A binder for this site on a toxin from Pseudomonadota faced a mixed chemical problem. The surface was largely helical, with leucine, valine and phenylalanine side chains lying among lysines, arginine and small polar groups. Covering nonpolar side chains is generally favorable, but stripping water from their charged and polar neighbors is costly unless the binder supplies new partners for them.

The target sequence was: MPNFTFTPEALNDLTEIVKYTVAEWGKPQARTYVDGLKLVSNRLADQPSIGKNRPELARELYSFPYASHILFYTETLKGIIIVRVLHKNMDISQQF

The starting binder, a nanobody, was: EVQLVESGGGLVQAGGSLRLSCVASGINFNSVLMAWYRQPPGNERDWVATIVDDLTMYADSVKGRFTVSRDNAKNTLYLQMNSLEPEDTATYYCWDSKNKIWGQGTLVTVSS

The predicted pose of the binder on its target:
């Protein structure tokens, strides 16, 4: 069954997002964000090709938009590995 | 210096339960996001569970059987593992996102 996993760096990105979201809008909004992230991640694990191939950033890297962020992931035999979760307004090239 | 020490691993029969602990020590401890990973023999380290603030997430393979929790007063992260299966055999590691450190790992062996 296809699955997704997070790198430690992606979990650190998520930490900052959750801290910010809780501070600005409270825990219910942070839970909604995390639940939606899980749904999108499952969809990408099932169909990794729906993301955009980003070879200019890294070998075999894909991206997919979610909320105000972009998920960056690689495909595996079992699904995907989410490597970063970055705000859409960041200078992405400096993050890789 | 911040250190993470896992404990609670061991040999258990399929269907059994174990509770793992990860005790954090040091001046710069961050308890915002912590996670459990596991490395099955001959395989890569896989994500198991994450706790961020009061929110939890689980890998599909362990959902409903494993529960992550923490006690901030004791600087301890827990993983309650129920209905263990042979494929749960792995070295289990805790991860602290702020300090970007791993524990040494604790071995769980589930016999059929």
């Amino acid at each position: 069954m296809p699955n997704f996993t997070f790198t430690p760096e992606a979990l650190n990105d998520l930490t900052e997002i959750v801290k910010y979201t809780v501070a600005e809008w409270g825990k219910p909004q942070a839970r909604t964000y995390v639940d939606g992230l899980k749904l999108v991640s499952n969809r990408l694990a099932d169909q990794p090709s729906i993301g955009k191939n980003r070879p200019e950033l890294a070998r075999e890297l894909y991206s997919f938009p979610y909320a105000s962020h972009i998920l960056f992931y690689t495909e595996t035999l079992k699904g995907i590995i989410i490597v970063r979760v970055l705000h859409k307004n960041m200078d992405i090239s400096q993050q890789f | 210096e911040v250190q993470l020490v896992e404990s609670g691993g061991g040999l258990v029969q399929a269907g059994g339960s174990l509770r793992l602990s990860c005790v954090a020590s040091g001046i710069n401890f961050n308890s915002v996001l912590m996670a459990w990973y596991r490395q099955p023999p001959g395989n890569e380290r896989d994500w198991v569970a994450t706790i961020v603030d009061d929110l939890t997430m689980y890998a599909d393979s362990v959902k409903g059987r494993f529960t992550v929790s923490r006690d901030n007063a004791k600087n301890t992260l827990y993983l309650q593992m129920n209905s263990l299966e042979p494929e749960d055999t792995a070295t289990y590691y805790c991860w602290d996102s702020k300090n970007k450190i791993w524990g040494q790992g604790t071995l769980v062996t589930v016999s059929s």

All structures and effects on binding described here were computed, not measured. Residues are numbered sequentially along each chain, not by an antibody scheme. Each mutant was made from the best design so far, called the parent.

At the start, the binder's framework residues Tyr37, Trp47 and Trp102 met the target between Phe4 and Leu11. In CDR1, Val32 and Leu33 lay along the target helix bearing Leu11, Thr15 and Lys19, which CDR3 also touched. CDR2 reached a second helix, where the binder's Asp53 and Asp54 both paired with target Lys27.

Mutating threonine 50 to glutamine in CDR2 gave a design that scored below the parent. The threonine had only grazed target Leu11, and with glutamine the model found no reliable arrangement of the complex. A longer polar side chain may have been hard to accommodate beside that leucine.

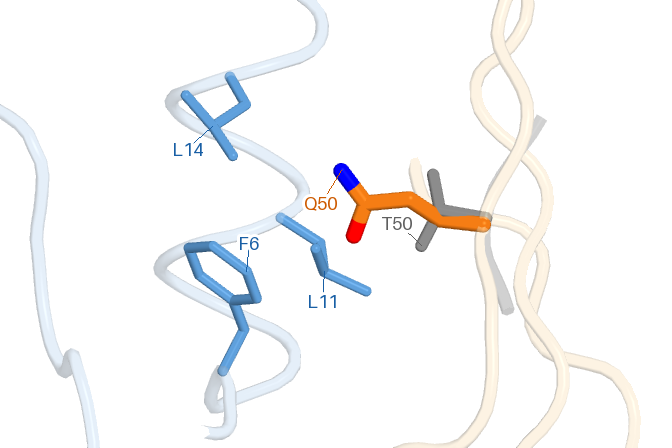
Threonine 50 to glutamine is shown near target Phe6, Leu11 and Leu14, with the old side chain gray, the new one orange and target residues blue. These views use one predicted model apiece and draw its polar contacts as dashes; the discussion ignores those that don't recur across predictions.

In CDR3, changing serine 97 to leucine was expected to hurt binding. The serine had formed a hydrogen bond with target Thr15, which a leucine side chain cannot do. The mutant could not be placed with confidence, so lost bonding and added bulk both remained possible causes.

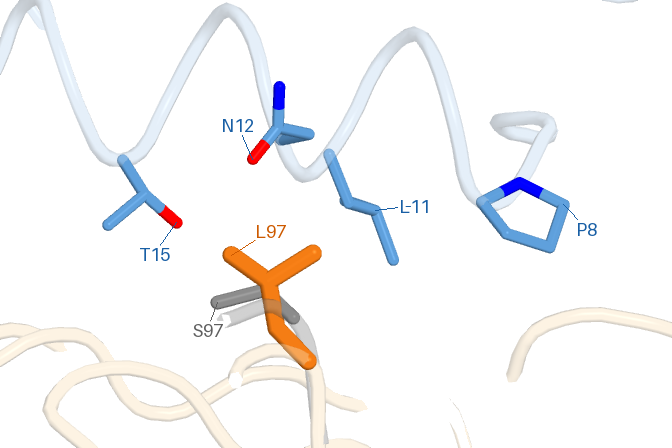
Serine 97 to leucine is shown with target Pro8, Leu11, Asn12 and Thr15.

With valine 52 mutated to proline in CDR2, the modelled interface deteriorated. Valine had rested against target Val18, whereas the mutant's position on the target was uncertain. Proline restricts the backbone and lacks an amide hydrogen, so it may have distorted the loop as well as disturbing a nonpolar contact.

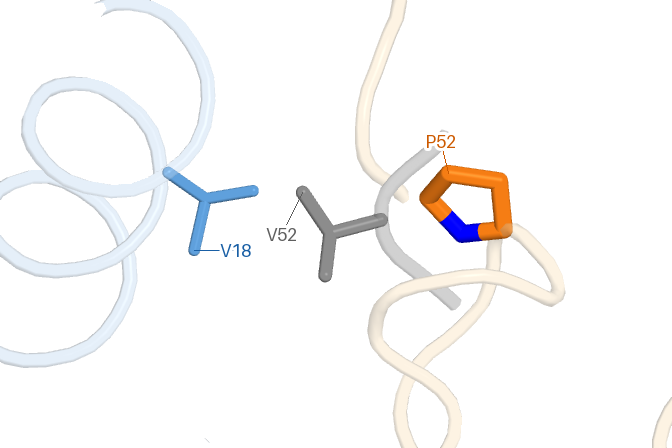
Valine 52 to proline is shown beside target Val18.

Changing tyrosine 58 to leucine, also in CDR2, left predicted binding about the same, and the parent was kept. Neither side chain made a lasting contact with the target, which probably explained the indifference.

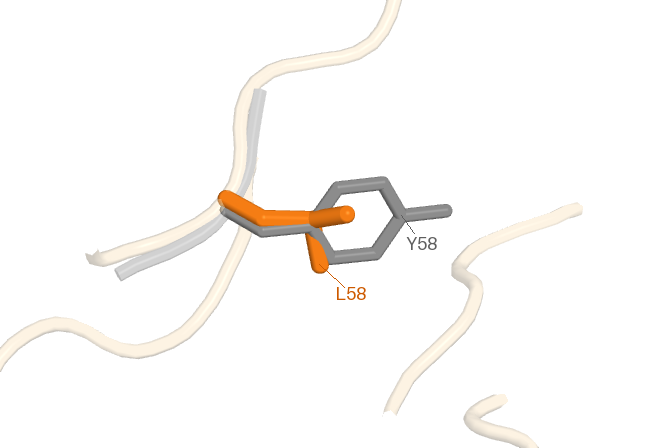
Tyrosine 58 to leucine is shown, with no target residue close enough to draw.

The CDR1 mutation of alanine 35 to valine made the nanobody less likely to bind, by the model. Alanine had just brushed target Leu11, and the mutant yielded no dependable complex. A light contact need not mean spare room, and valine's branched side chain may have crowded its surroundings.

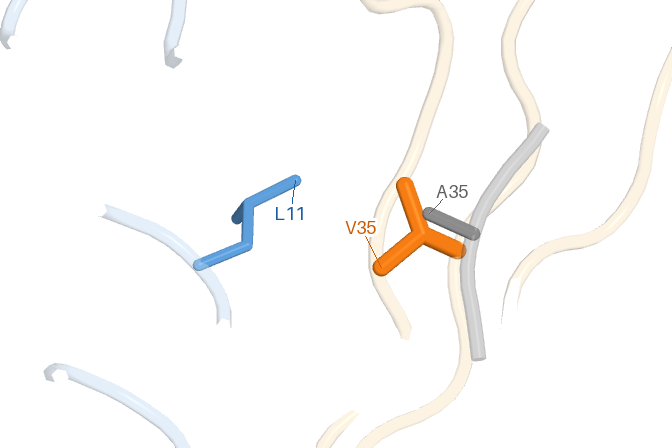
Alanine 35 to valine is shown beside target Leu11.

A mutant taking serine 97 to tyrosine scored below the parent. Tyrosine kept a hydroxyl group, but on a large ring that would hold it far from where serine had bonded to target Thr15. That mismatch was only an inference, since the model did not settle on a binding geometry.

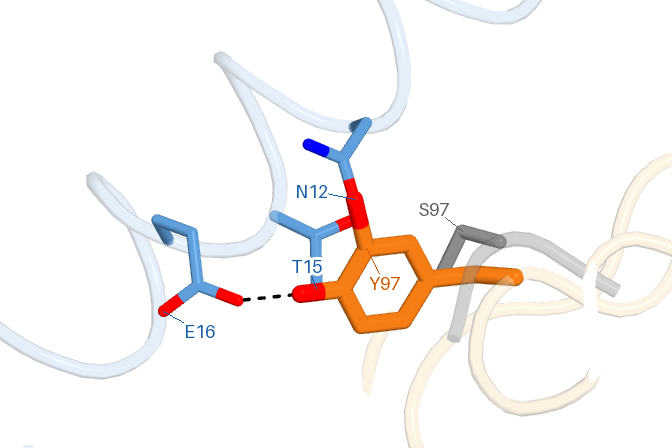
Serine 97 to tyrosine is shown with target Asn12, Thr15 and Glu16.

Mutating tyrosine 58 to isoleucine produced a design that scored level with the parent and was not adopted. Like tyrosine and leucine, isoleucine had no steady partner on the target, suggesting that this side chain contributed little to the interface.

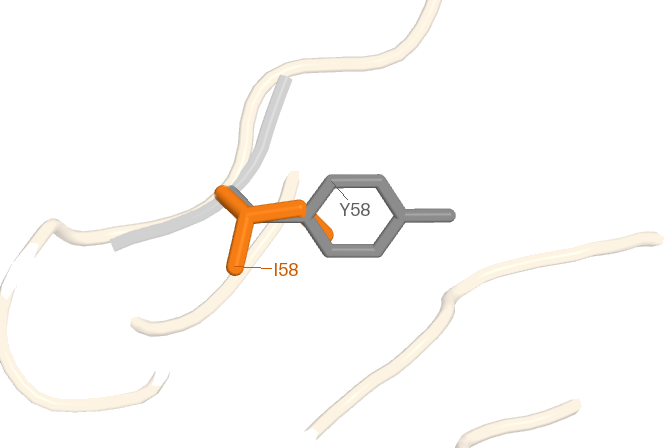
Tyrosine 58 to isoleucine is shown, with no target residue within drawing range.

When the mutation was serine 97 to lysine, the modelled interface deteriorated. The short hydrogen-bonding partner of target Thr15 gave way to a long, charged chain, and no trustworthy pose emerged despite the nearby target Glu16. Leucine, tyrosine and lysine differ chemically but are all much larger than serine, which pointed to limited space.

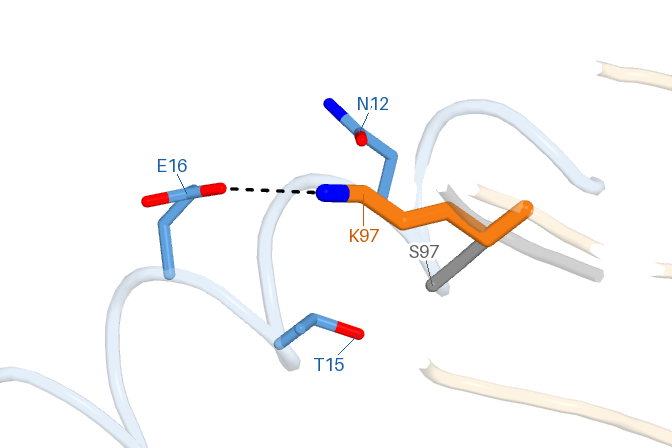
Serine 97 to lysine is shown with target Asn12, Thr15 and Glu16.

Changing methionine 57 to leucine in CDR2 was expected to make little difference, so methionine stayed. It had touched both Phe6 and Val34 of the target, while the shorter leucine reached only Val34. Retaining some nonpolar contact was apparently enough.

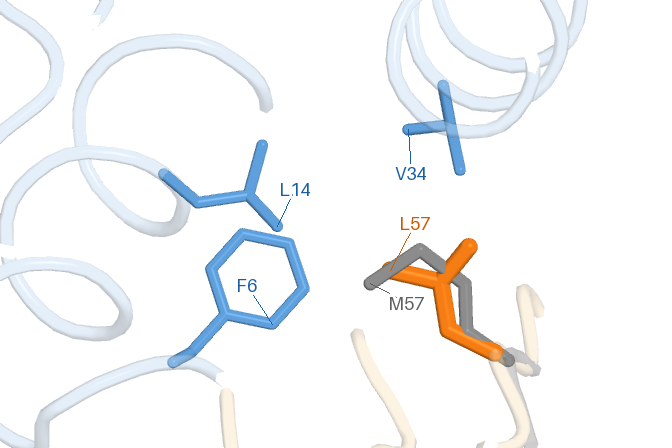
Methionine 57 to leucine is shown with target Phe6, Leu14 and Val34.

The CDR2 mutant carrying aspartate 53 to leucine scored far above the parent and took its place. Aspartate had formed a salt bridge with target Lys27, whereas leucine lay against target Val18 and Val22. Exposed salt bridges often gain little because water competes for both charges, so covering the valines was plausibly the better trade.

The surrounding contacts shifted too. Binder Val32 gained target Val18, binder Val52 gained Val34, and binder Leu33 exchanged Thr15 for Leu14. Binder Trp47 lost its backbone hydrogen bond to target Thr5, and binder Leu55 lost touch with Ala30.

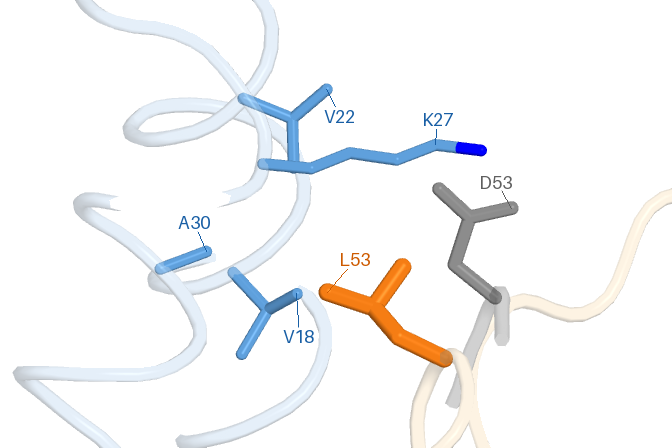
Aspartate 53 to leucine is shown with target Val18, Val22, Lys27 and Ala30.

On the Leu53 parent, mutating the adjacent aspartate 54 to glycine was expected to hurt. In this parent, Asp54 lay against target Arg31 and formed a salt bridge with it. Glycine made no persistent contact, and gains between binder Leu33 and target Thr15 and between binder Met57 and target Val34 apparently did not compensate.

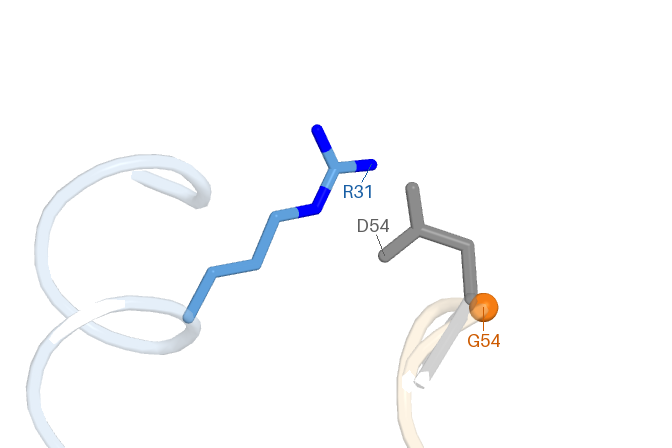
Aspartate 54 to glycine is shown beside target Arg31.

Changing aspartate 54 to asparagine left the nanobody less likely to bind, by the model. Asparagine only skimmed target Arg31, although binder Leu33 again picked up target Thr15. Because asparagine is nearly the size of aspartate but neutral, the comparison suggested that the charge itself mattered.

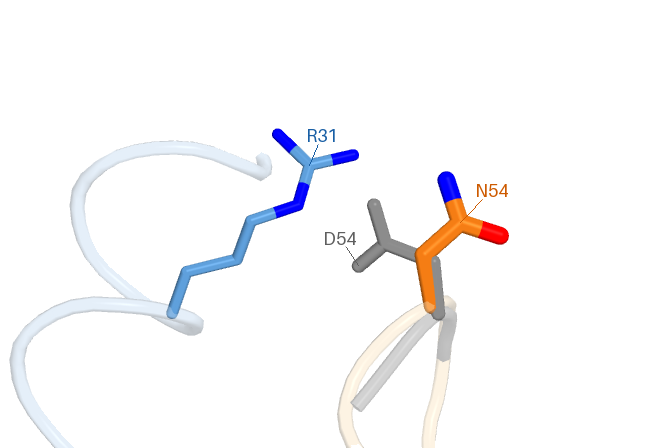
Aspartate 54 to asparagine is shown beside target Arg31.

With aspartate 54 mutated to phenylalanine, the modelled interface deteriorated sharply. The ring leaned on target Lys27 and Arg31 but could form no salt bridge. Binder Val32, Val52 and Lys100 lost their respective contacts with target Val18, Val34 and Asn12, while Leu33 and Met57 made the same gains as in the glycine mutant. The bulky ring may have shifted the binder's seating.

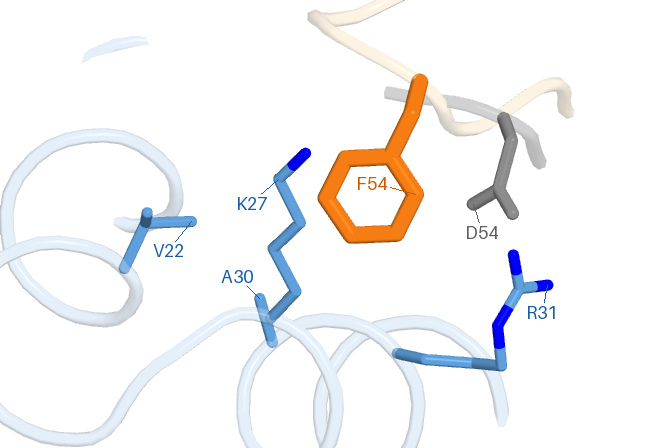
Aspartate 54 to phenylalanine is shown with target Val22, Lys27, Ala30 and Arg31.

The mutant taking aspartate 54 to tyrosine scored far below the parent. Tyrosine touched target Lys27 instead of Arg31. Binder Leu33 regained target Thr15, but binder Val32 and Val52 again lost target Val18 and Val34. Both aromatic rings thus seemed to add disturbed packing to the cost of the missing charge.

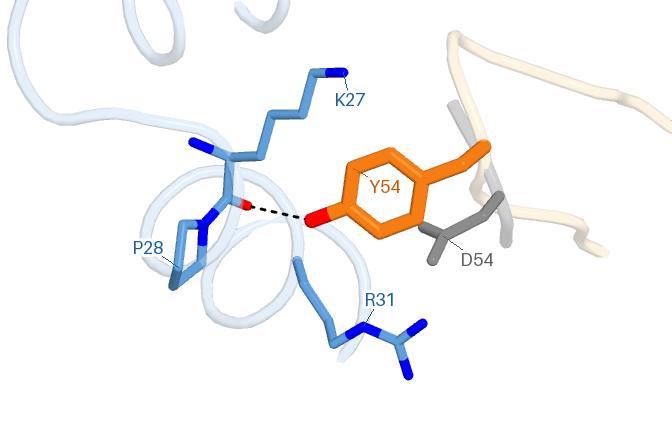
Aspartate 54 to tyrosine is shown with target Lys27, Pro28 and Arg31.

In CDR3, mutating lysine 98 to aspartate improved the modelled interface, and the mutation joined Leu53 in the parent. Lysine had held no steady contact, whereas aspartate formed a salt bridge with target Lys19. The neighboring binder Ser97 also gained hydrogen bonds to target Asn12 and the backbone of Leu11. Reversing the charge probably helped seat the loop against this helix.

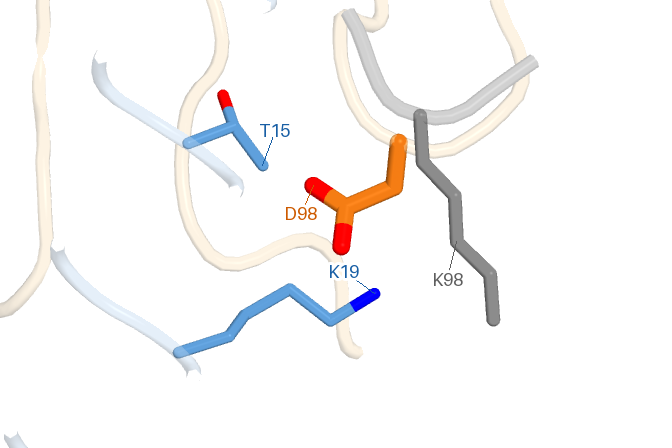
Lysine 98 to aspartate is shown with target Thr15 and Lys19.

Changing serine 97 to proline on that parent was expected to help, and this mutation was also kept. Serine's hydrogen bonds to target Leu11, Asn12 and Thr15 gave way to packing against Leu11 and Asn12 and a backbone hydrogen bond with Asn12. Binder Trp95 gained a hydrogen bond to the backbone of target Pro8, and binder Val32 and Leu53 reached Thr15 and Ala30 respectively, while binder Lys100 lost Asn12.

Compact proline may have fitted where longer side chains could not, while also stiffening the loop. However, the earlier mutations at this position were made without Leu53 and Asp98, so the background could also have mattered.

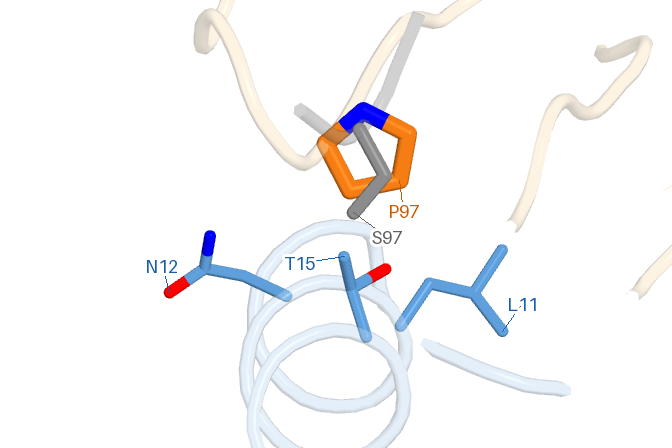
Serine 97 to proline is shown with target Leu11, Asn12 and Thr15.

The best design overall combined aspartate 53 to leucine, lysine 98 to aspartate and serine 97 to proline. It scored far above the starting nanobody, and its interface was predicted with confidence.

Its sequence was: EVQLVESGGGLVQAGGSLRLSCVASGINFNSVLMAWYRQPPGNERDWVATIVLDLTMYADSVKGRFTVSRDNAKNTLYLQMNSLEPEDTATYYCWDPDNKIWGQGTLVTVSS

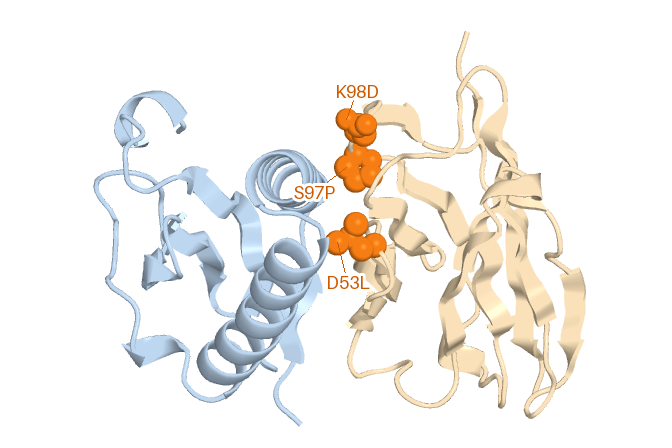
The whole final complex is shown with the target pale blue, the binder pale orange and the side chains that differ from the start as orange spheres.

For this target, the predictions favored a nonpolar center flanked by matched charges. Binder Val32, Leu33, Val52 and Leu53 covered the leucines and valines of the target helices, with leucine at 53 bringing the largest predicted gain. The binder's aromatic Tyr37, Trp47, Trp95 and Trp102, never varied here, covered the target from Phe4 to Leu11. Aspartates were favored at binder positions 54 and 98, facing target Arg31 and Lys19, although Asp98 also lay near the like charge of target Glu16. Compact proline suited position 97, while 57 tolerated leucine and 58 either leucine or isoleucine. The predictions argued against long or bulky side chains at 97, glutamine at 50, valine at 35, proline at 52, and removing the charge at 54, especially in favor of an aromatic ring.